Designing a minibinder for a cyclodeaminase/cyclohydrolase domain-containing protein

How does a binder cover a surface where greasy side chains lie among charged and polar ones? It has to shield the nonpolar parts from water while leaving polar groups either solvated or paired, and it has to fit the space available. A largely helical site on the target, a cyclodeaminase/cyclohydrolase domain-containing protein from Eubacteriales, poses this problem. The starting binder has 64 residues and meets the site with two helices.

Target sequence: MGYISVLENILDSVDVTVGGGSASAFSGAMAAGLIGMVARLSLNKDYGLEDRKYIELADELDTLNVELIKGMQDDACAYMMITKAYKLPKSTDEEKAIRREAIESAGVGGALAPLNNANLCKRVYEIGKILEGKSNTNAASDLNIGINLAKVGVDGCVQNIEANLPLIKNESILEKFKNDINNIELKMEEI

Starting binder: SEKEKEKEEIEKYVITMGMLFLEALKELIEKLENTDDPEEIEEIIEQIIQLIEFFESFVDFLFN

Predicted complex (target, then binder):
Amino acid sequence: MGYISVLENILDSVDVTVGGGSASAFSGAMAAGLIGMVARLSLNKDYGLEDRKYIELADELDTLNVELIKGMQDDACAYMMITKAYKLPKSTDEEKAIRREAIESAGVGGALAPLNNANLCKRVYEIGKILEGKSNTNAASDLNIGINLAKVGVDGCVQNIEANLPLIKNESILEKFKNDINNIELKMEEI
Amino acid sequence: SEKEKEKEEIEKYVITMGMLFLEALKELIEKLENTDDPEEIEEIIEQIIQLIEFFESFVDFLFN
Repeated sequence: MGYISVLENILDSVDVTVGGGSASAFSGAMAAGLIGMVARLSLNKDYGLEDRKYIELADELDTLNVELIKGMQDDACAYMMITKAYKLPKSTDEEKAIRREAIESAGVGGALAPLNNANLCKRVYEIGKILEGKSNTNAASDLNIGINLAKVGVDGCVQNIEANLPLIKNESILEKFKNDINNIELKMEEI
Repeated sequence: SEKEKEKEEIEKYVITMGMLFLEALKELIEKLENTDDPEEIEEIIEQIIQLIEFFESFVDFLFN
């Protein structure tokens, strides 16, 4: 599942095999690209940060972009695992038990993919906020768009983590996800 | 012990996701065996790599 195929499936409103989790990761990837451009447009002039800082942030955003494109594909893989789990046989009590366990395991994977993506989007958002007021003024609208796209990415990914929690029965794993969500939300508020 | 019981539960998640992963991998390998189109071959290999990386991430999460 190349990321172009995943993107095409996001755009196809009739096909429900790829959804908001992949779209949220792509929002973060677009944000990383725009904010990285703004950082590079801020070089060789005094906008409030050293040139080496702009380069450092732009290089980090390039990495975040690659990771978020991978995150789109991870989300699509996670969805496929859930679909396969639901298609397992359920004619006998033994088959039902195996299917139930597989659905829970797939649910853990389904929450993990957007959790990873949420953390990546959070860092993109944080970098955008670092550049706010300290970057090329001719690119201010691109910076604002990037910051908004990163926030959409965080919020969408968190919603997708939460959407998979009902599939998970293990309380230790549930608590880990809930703690990670809380930490993300607290950090977004601090920024 | 409590640690051994927790470890057994974690291992169960790895085994059951592993079953789903292996089924997905078998389907991709079958598609690969049934094509001579270089573009399709490249796409399937990419999908296999992504699937492996997804499973590795899942395992890492459970043990960290």

All structures and binding effects here are computed rather than measured, so they may be mistaken. Each variant is made from the working design, the best one so far, and compared with it. Residues belong to the binder unless marked as the target's.

Variant 1. What happens when S57M replaces a small polar side chain on the second helix with a long nonpolar one? Result: the variant is predicted to bind more tightly. Serine only grazes target L112 and N116, whereas methionine rests against target D74, L112 and A113. Its flexible chain probably fills space that serine leaves open and buries more nonpolar surface. S57M joins the working design.

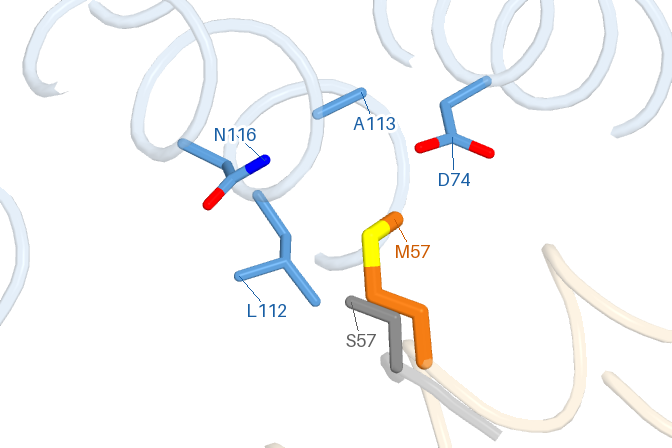
S57M, with the old side chain in gray, the new one in orange, and target D74, L112, A113 and N116 in blue. Dashes in these pictures mark polar contacts in a single prediction; the text follows the consensus of the predictions, so the two can differ.

Variant 2. How does K12Q/M17N, which places two amides on the first helix, fare? Result: predicted binding is weaker. Q12 stays against target E101 and forms a hydrogen bond to it, though it lacks lysine's positive charge. M17 lies against target M81 and S105, which the shorter N17 hardly reaches. Lost nonpolar packing is a plausible cause, but the two edits cannot be separated. Neither is kept.

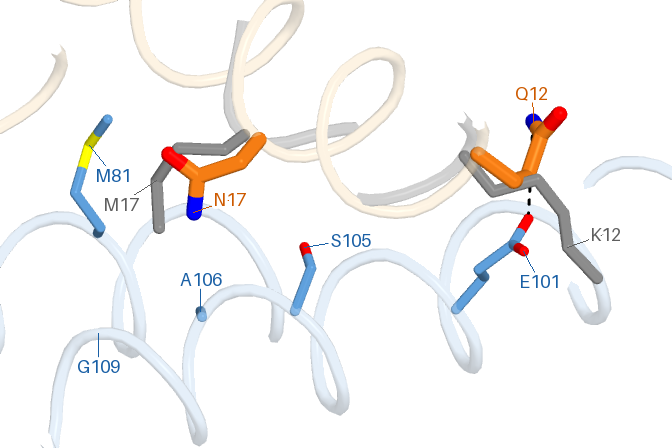
K12Q/M17N with target M81, E101, S105 and A106.

Variant 3. Does E6Q, which removes a negative charge near the start of the first helix, make a difference? Result: predicted binding is essentially unchanged. Neither side chain has a lasting contact with the target, which probably explains the indifference. The working design keeps E6.

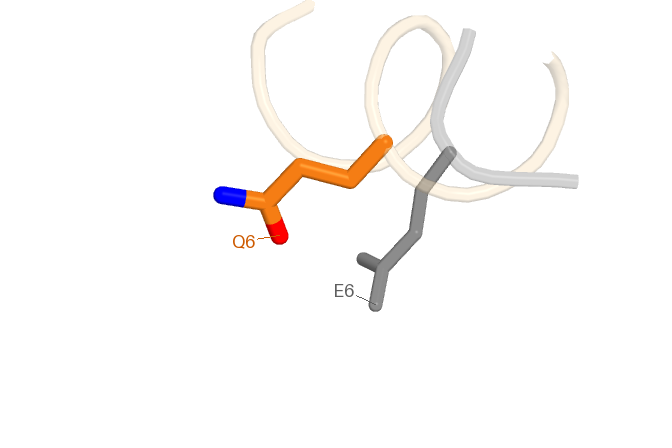
E6Q, with no target residue close enough to be drawn.

Variant 4. What follows from E9G/T16K, which removes an acid from the first helix and adds a base? Result: predicted binding stays about the same. Glycine gives up the hydrogen bond from E9 to target N170. K16 loses threonine's hydrogen bond to target S105, but reaches target I98 and forms a salt bridge with target E101. The gains and losses may cancel, and the pair is not carried forward.

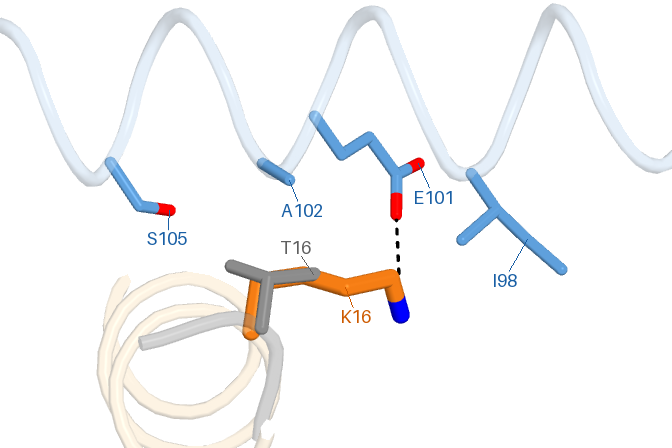
T16K with target I98, E101, A102 and S105.

Variant 5. What does L20R do by putting a long, charged side chain on the first helix? Result: the variant is predicted to bind much more weakly. Leucine nestles among target M81, K84, A85 and A102. With arginine, the binder cannot be placed reliably, so there are no new contacts to read. A bulky positive group probably suits neither this mostly nonpolar pocket nor the neighboring target lysine. L20 stays.

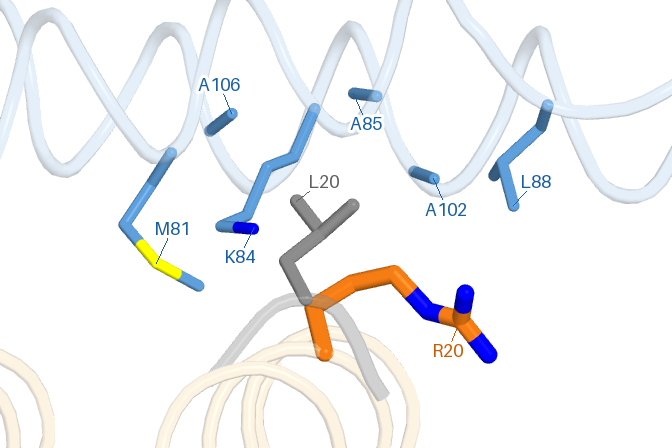
L20R with target M81, K84, A85, L88, A102 and A106.

Variant 6. How does A24M/M57F, which enlarges a side chain on each helix, turn out? Result: predicted binding is greatly reduced. M24 keeps alanine's contacts with target M80 and K84 and adds target M81. F57 meets target L112 and N116 but loses methionine's hold on target D74 and A113, while F58 leaves target S105. The added bulk may disturb how the helices sit, though this variant alone cannot divide the blame. Both edits are dropped.

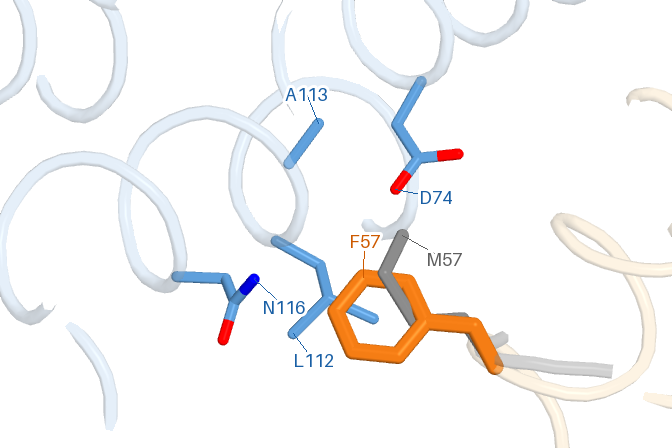
M57F with target D74, L112, A113 and N116.

Variant 7. Does L20I, a change of shape at constant size, matter? Result: predicted binding is reduced. Isoleucine touches target M81, K84, A85 and A102 just as leucine does, so the contacts do not explain the loss. Branching next to the backbone may fit the helix or the pocket less comfortably. The working design retains leucine.

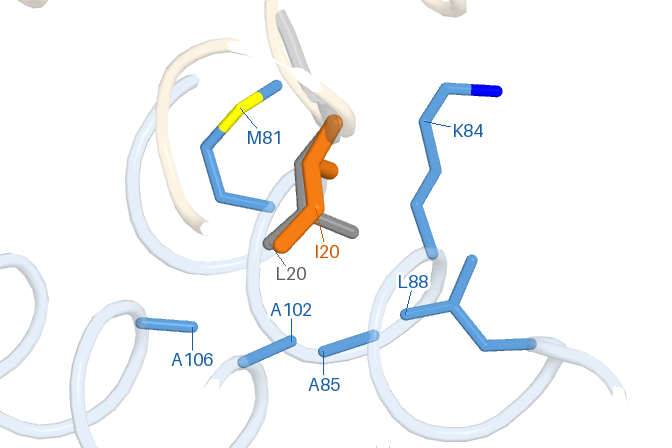
L20I with target M81, K84, A85 and A102.

Variant 8. What happens when E9H/M19F adds two rings to the first helix? Result: this variant is predicted to bind more weakly. H9 preserves the hydrogen bond to target N170, but F19 has no steady partner, whereas M19 leans on target I98. That points tentatively to position 19, where a rigid ring may not reach as a flexible chain can. Neither edit is tested alone, and neither is kept.

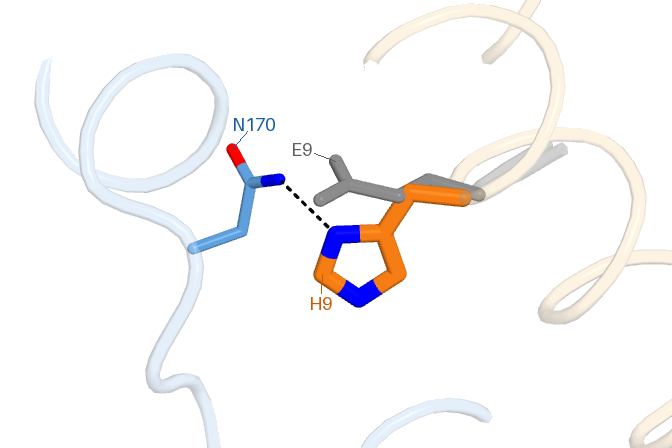
E9H with target N170.

Variant 9. What is the effect of Q50N, which shortens an amide on the second helix? Result: there is no appreciable change in predicted binding. Like glutamine, N50 lies against target Q73, and it adds hydrogen bonds to that residue and to the backbone of target M1. Meanwhile F54 loses touch with target M81. The new bonds may gain little because they replace bonds to water. Q50 remains.

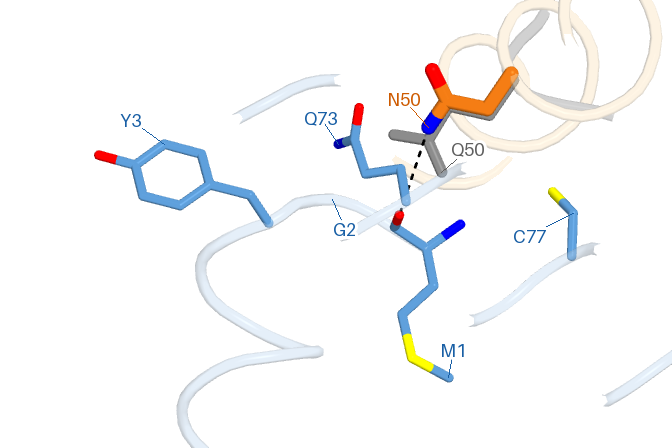
Q50N with target M1, G2, Y3, Q73 and C77.

Variant 10. How does E27N, which trades an acid late in the first helix for a shorter amide, fare? Result: weaker binding is predicted. E27 forms a salt bridge with target K84, which the neutral N27 only brushes. Losing that charge pair is the likely cost, so the working design keeps E27.

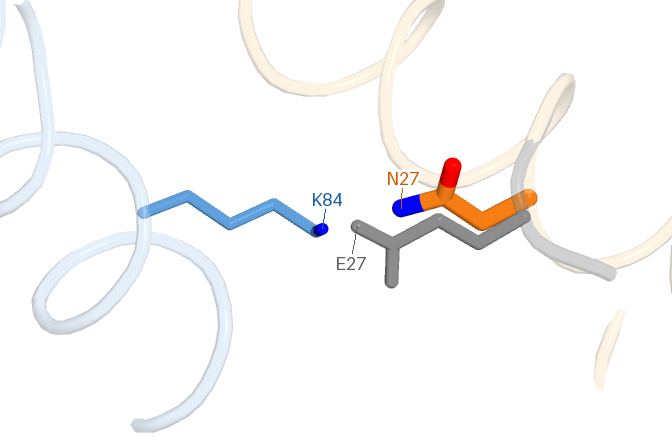
E27N with target K84.

Variant 11. What comes of E27D/F61Y, which shortens the same acid and adds a hydroxyl near the end of the second helix? Result: predicted binding is reduced. D27 still pairs with target K84. Y61 stays against target L112, K176 and F177, exchanges target V108 for target L115, and gains a hydrogen bond to target D180. The shifted ring may sit less well, or the shorter acid may make a poorer salt bridge. The cause is unresolved, and both edits are set aside.

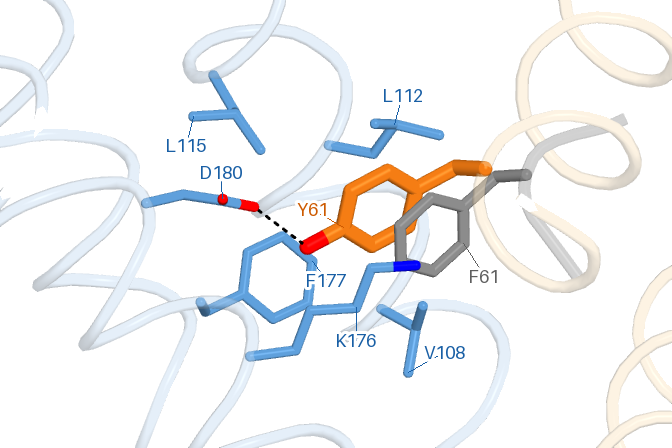
F61Y with target V108, L112, L115, K176, F177 and D180.

Variant 12. What happens when L20A trims leucine to a methyl group? Result: predicted binding is about level with the working design. Alanine still meets target M81, K84 and A85, though it no longer reaches target A102. Nearby, F21 picks up target M81 and M17 picks up target A106, so neighbors may compensate. This pocket seems to accept a smaller side chain more readily than a differently branched one. The edit is not adopted.

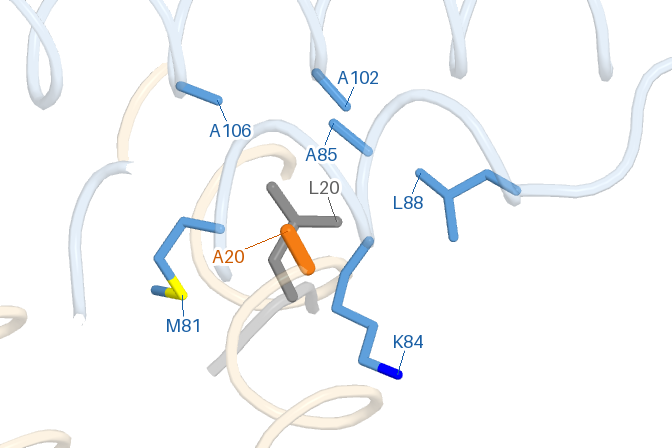
L20A with target M81, K84, A85, A102 and A106.

Variant 13. What does A24M do on its own? Result: the variant is predicted to bind more weakly. Methionine again adds target M81 to the contacts that alanine makes. On the other helix, however, M57 loses target D74 and A113, and F58 loses target S105, suggesting that bulk here shifts the binder. The loss is smaller than in variant 6, which implies that M57F does further harm in that pair. A24 stays.

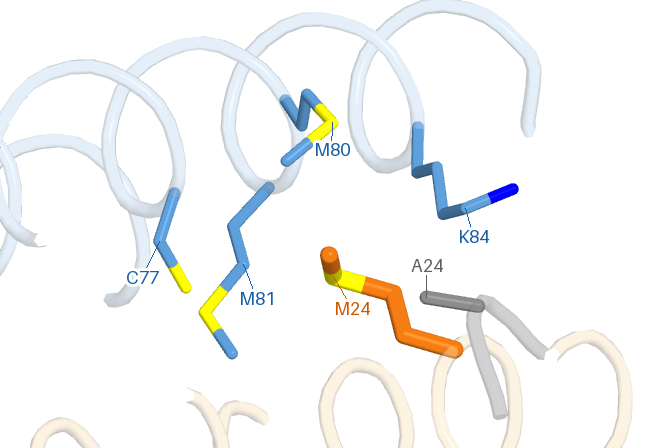
A24M with target C77, M80, M81 and K84.

Variant 14. How does L20F, which exchanges leucine for an aromatic ring, turn out? Result: predicted binding is far weaker. The ring meets the same target residues as leucine, but T16 loses its contact with target E101 and its hydrogen bond to target S105, and M17 also parts from that serine. The larger group probably wedges the first helix out of position. The edit is discarded.

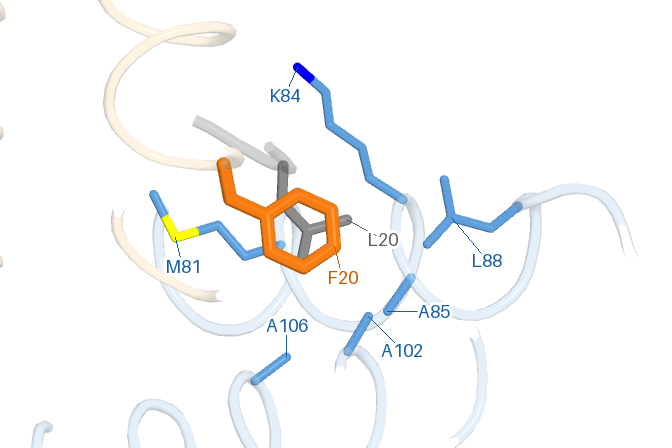
L20F with target M81, K84, A85, L88 and A102.

Variant 15. What follows when F54N replaces a ring on the second helix with a small amide? Result: predicted binding is sharply reduced. F54 spans target D74, C77, A78, M81 and G109, whereas N54 reaches only target D74 and C77. M57 also slips off target D74 and A113. The target's small alanine and glycine likely leave a hollow that a broad nonpolar ring fills and asparagine cannot. F54 is retained.

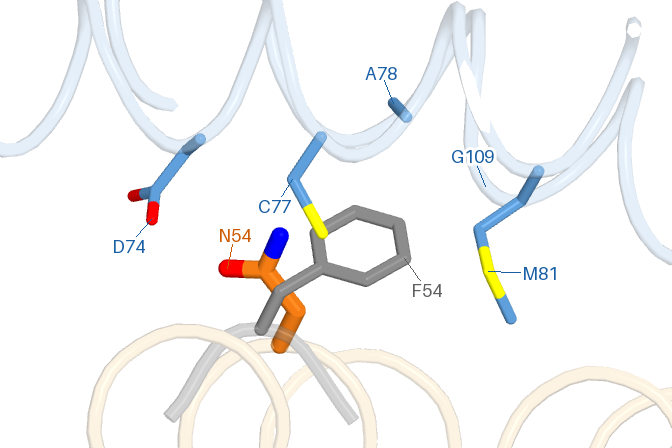
F54N with target D74, C77, A78, M81 and G109.

Variant 16. What is the effect of M17F/Q50N, which combines a ring on the first helix with the shorter amide on the second? Result: predicted binding is effectively unchanged. F17 keeps methionine's contacts with target M81 and S105, adding target A106 and a backbone hydrogen bond with target S105. N50 now only skims target Q73 and its neighbors. Since Q50N alone is also neutral, position 17 appears to tolerate a ring. Neither edit is taken up.

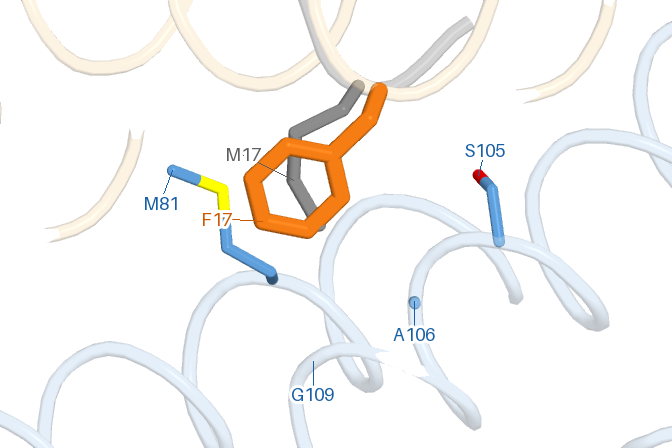
M17F with target M81, S105, A106 and G109.

Variant 17. How does Y13L/T16A, which swaps two hydroxyl-bearing residues on the first helix for smaller nonpolar ones, fare? Result: predicted binding is improved. L13 stays against target E104 and S105, but gives up tyrosine's hydrogen bond to the former and its contact with target I173. A16 keeps target E101 while losing target A102 and the hydrogen bond to target S105. In exchange, L13 and M17 make backbone hydrogen bonds with target S105, I10 meets target I173, and L51 meets target M81. Smaller side chains may let the helix settle closer, although neither edit can be credited alone. Both enter the working design.

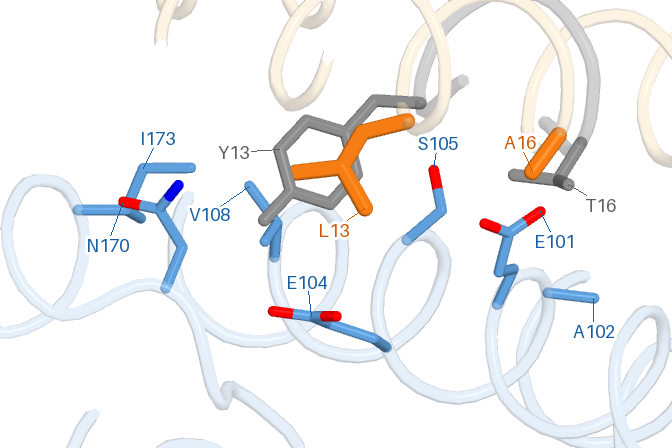
Y13L/T16A with target E101, A102, E104, S105 and I173.

The best design overall carries Y13L/T16A/S57M. It is predicted to bind more tightly than the starting binder, and its interface is modelled with confidence.

Final binder: SEKEKEKEEIEKLVIAMGMLFLEALKELIEKLENTDDPEEIEEIIEQIIQLIEFFEMFVDFLFN

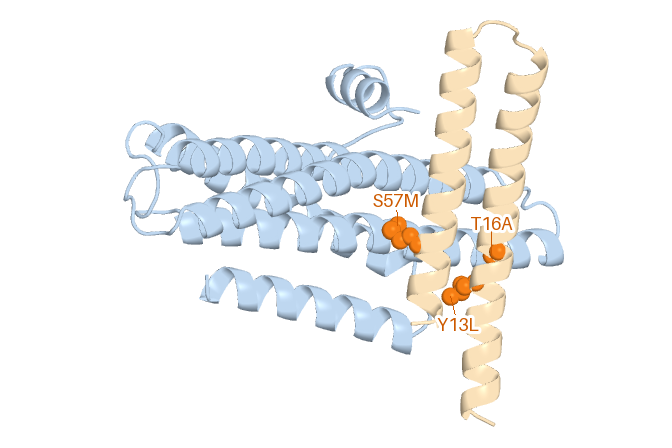
The final complex, with the target in pale blue, the binder in pale orange, and the side chains changed by Y13L/T16A/S57M as orange spheres.

What, then, does this target want from a binder? On the second helix, the predictions favor a nonpolar ridge: a broad ring at 54 over target C77, A78 and G109, and a flexible methionine at 57 reaching target D74, L112 and A113. F58 and F61 continue that ridge across target V108 toward target F177.

On the first helix, they favor leucine at 13 together with alanine at 16, and a sizeable nonpolar residue at 17 against target M81 and S105. Position 20 does best with leucine or alanine, position 24 with a small side chain, and position 27 with a glutamate that pairs with target K84.

The predictions argue against arginine, isoleucine or phenylalanine at 20, added bulk at 24, a neutral amide at 27 and a small polar group at 54. Extra hydrogen bonds or local contacts do not reliably improve predicted binding, so each side chain is best judged by how well it lets both helices sit on the target.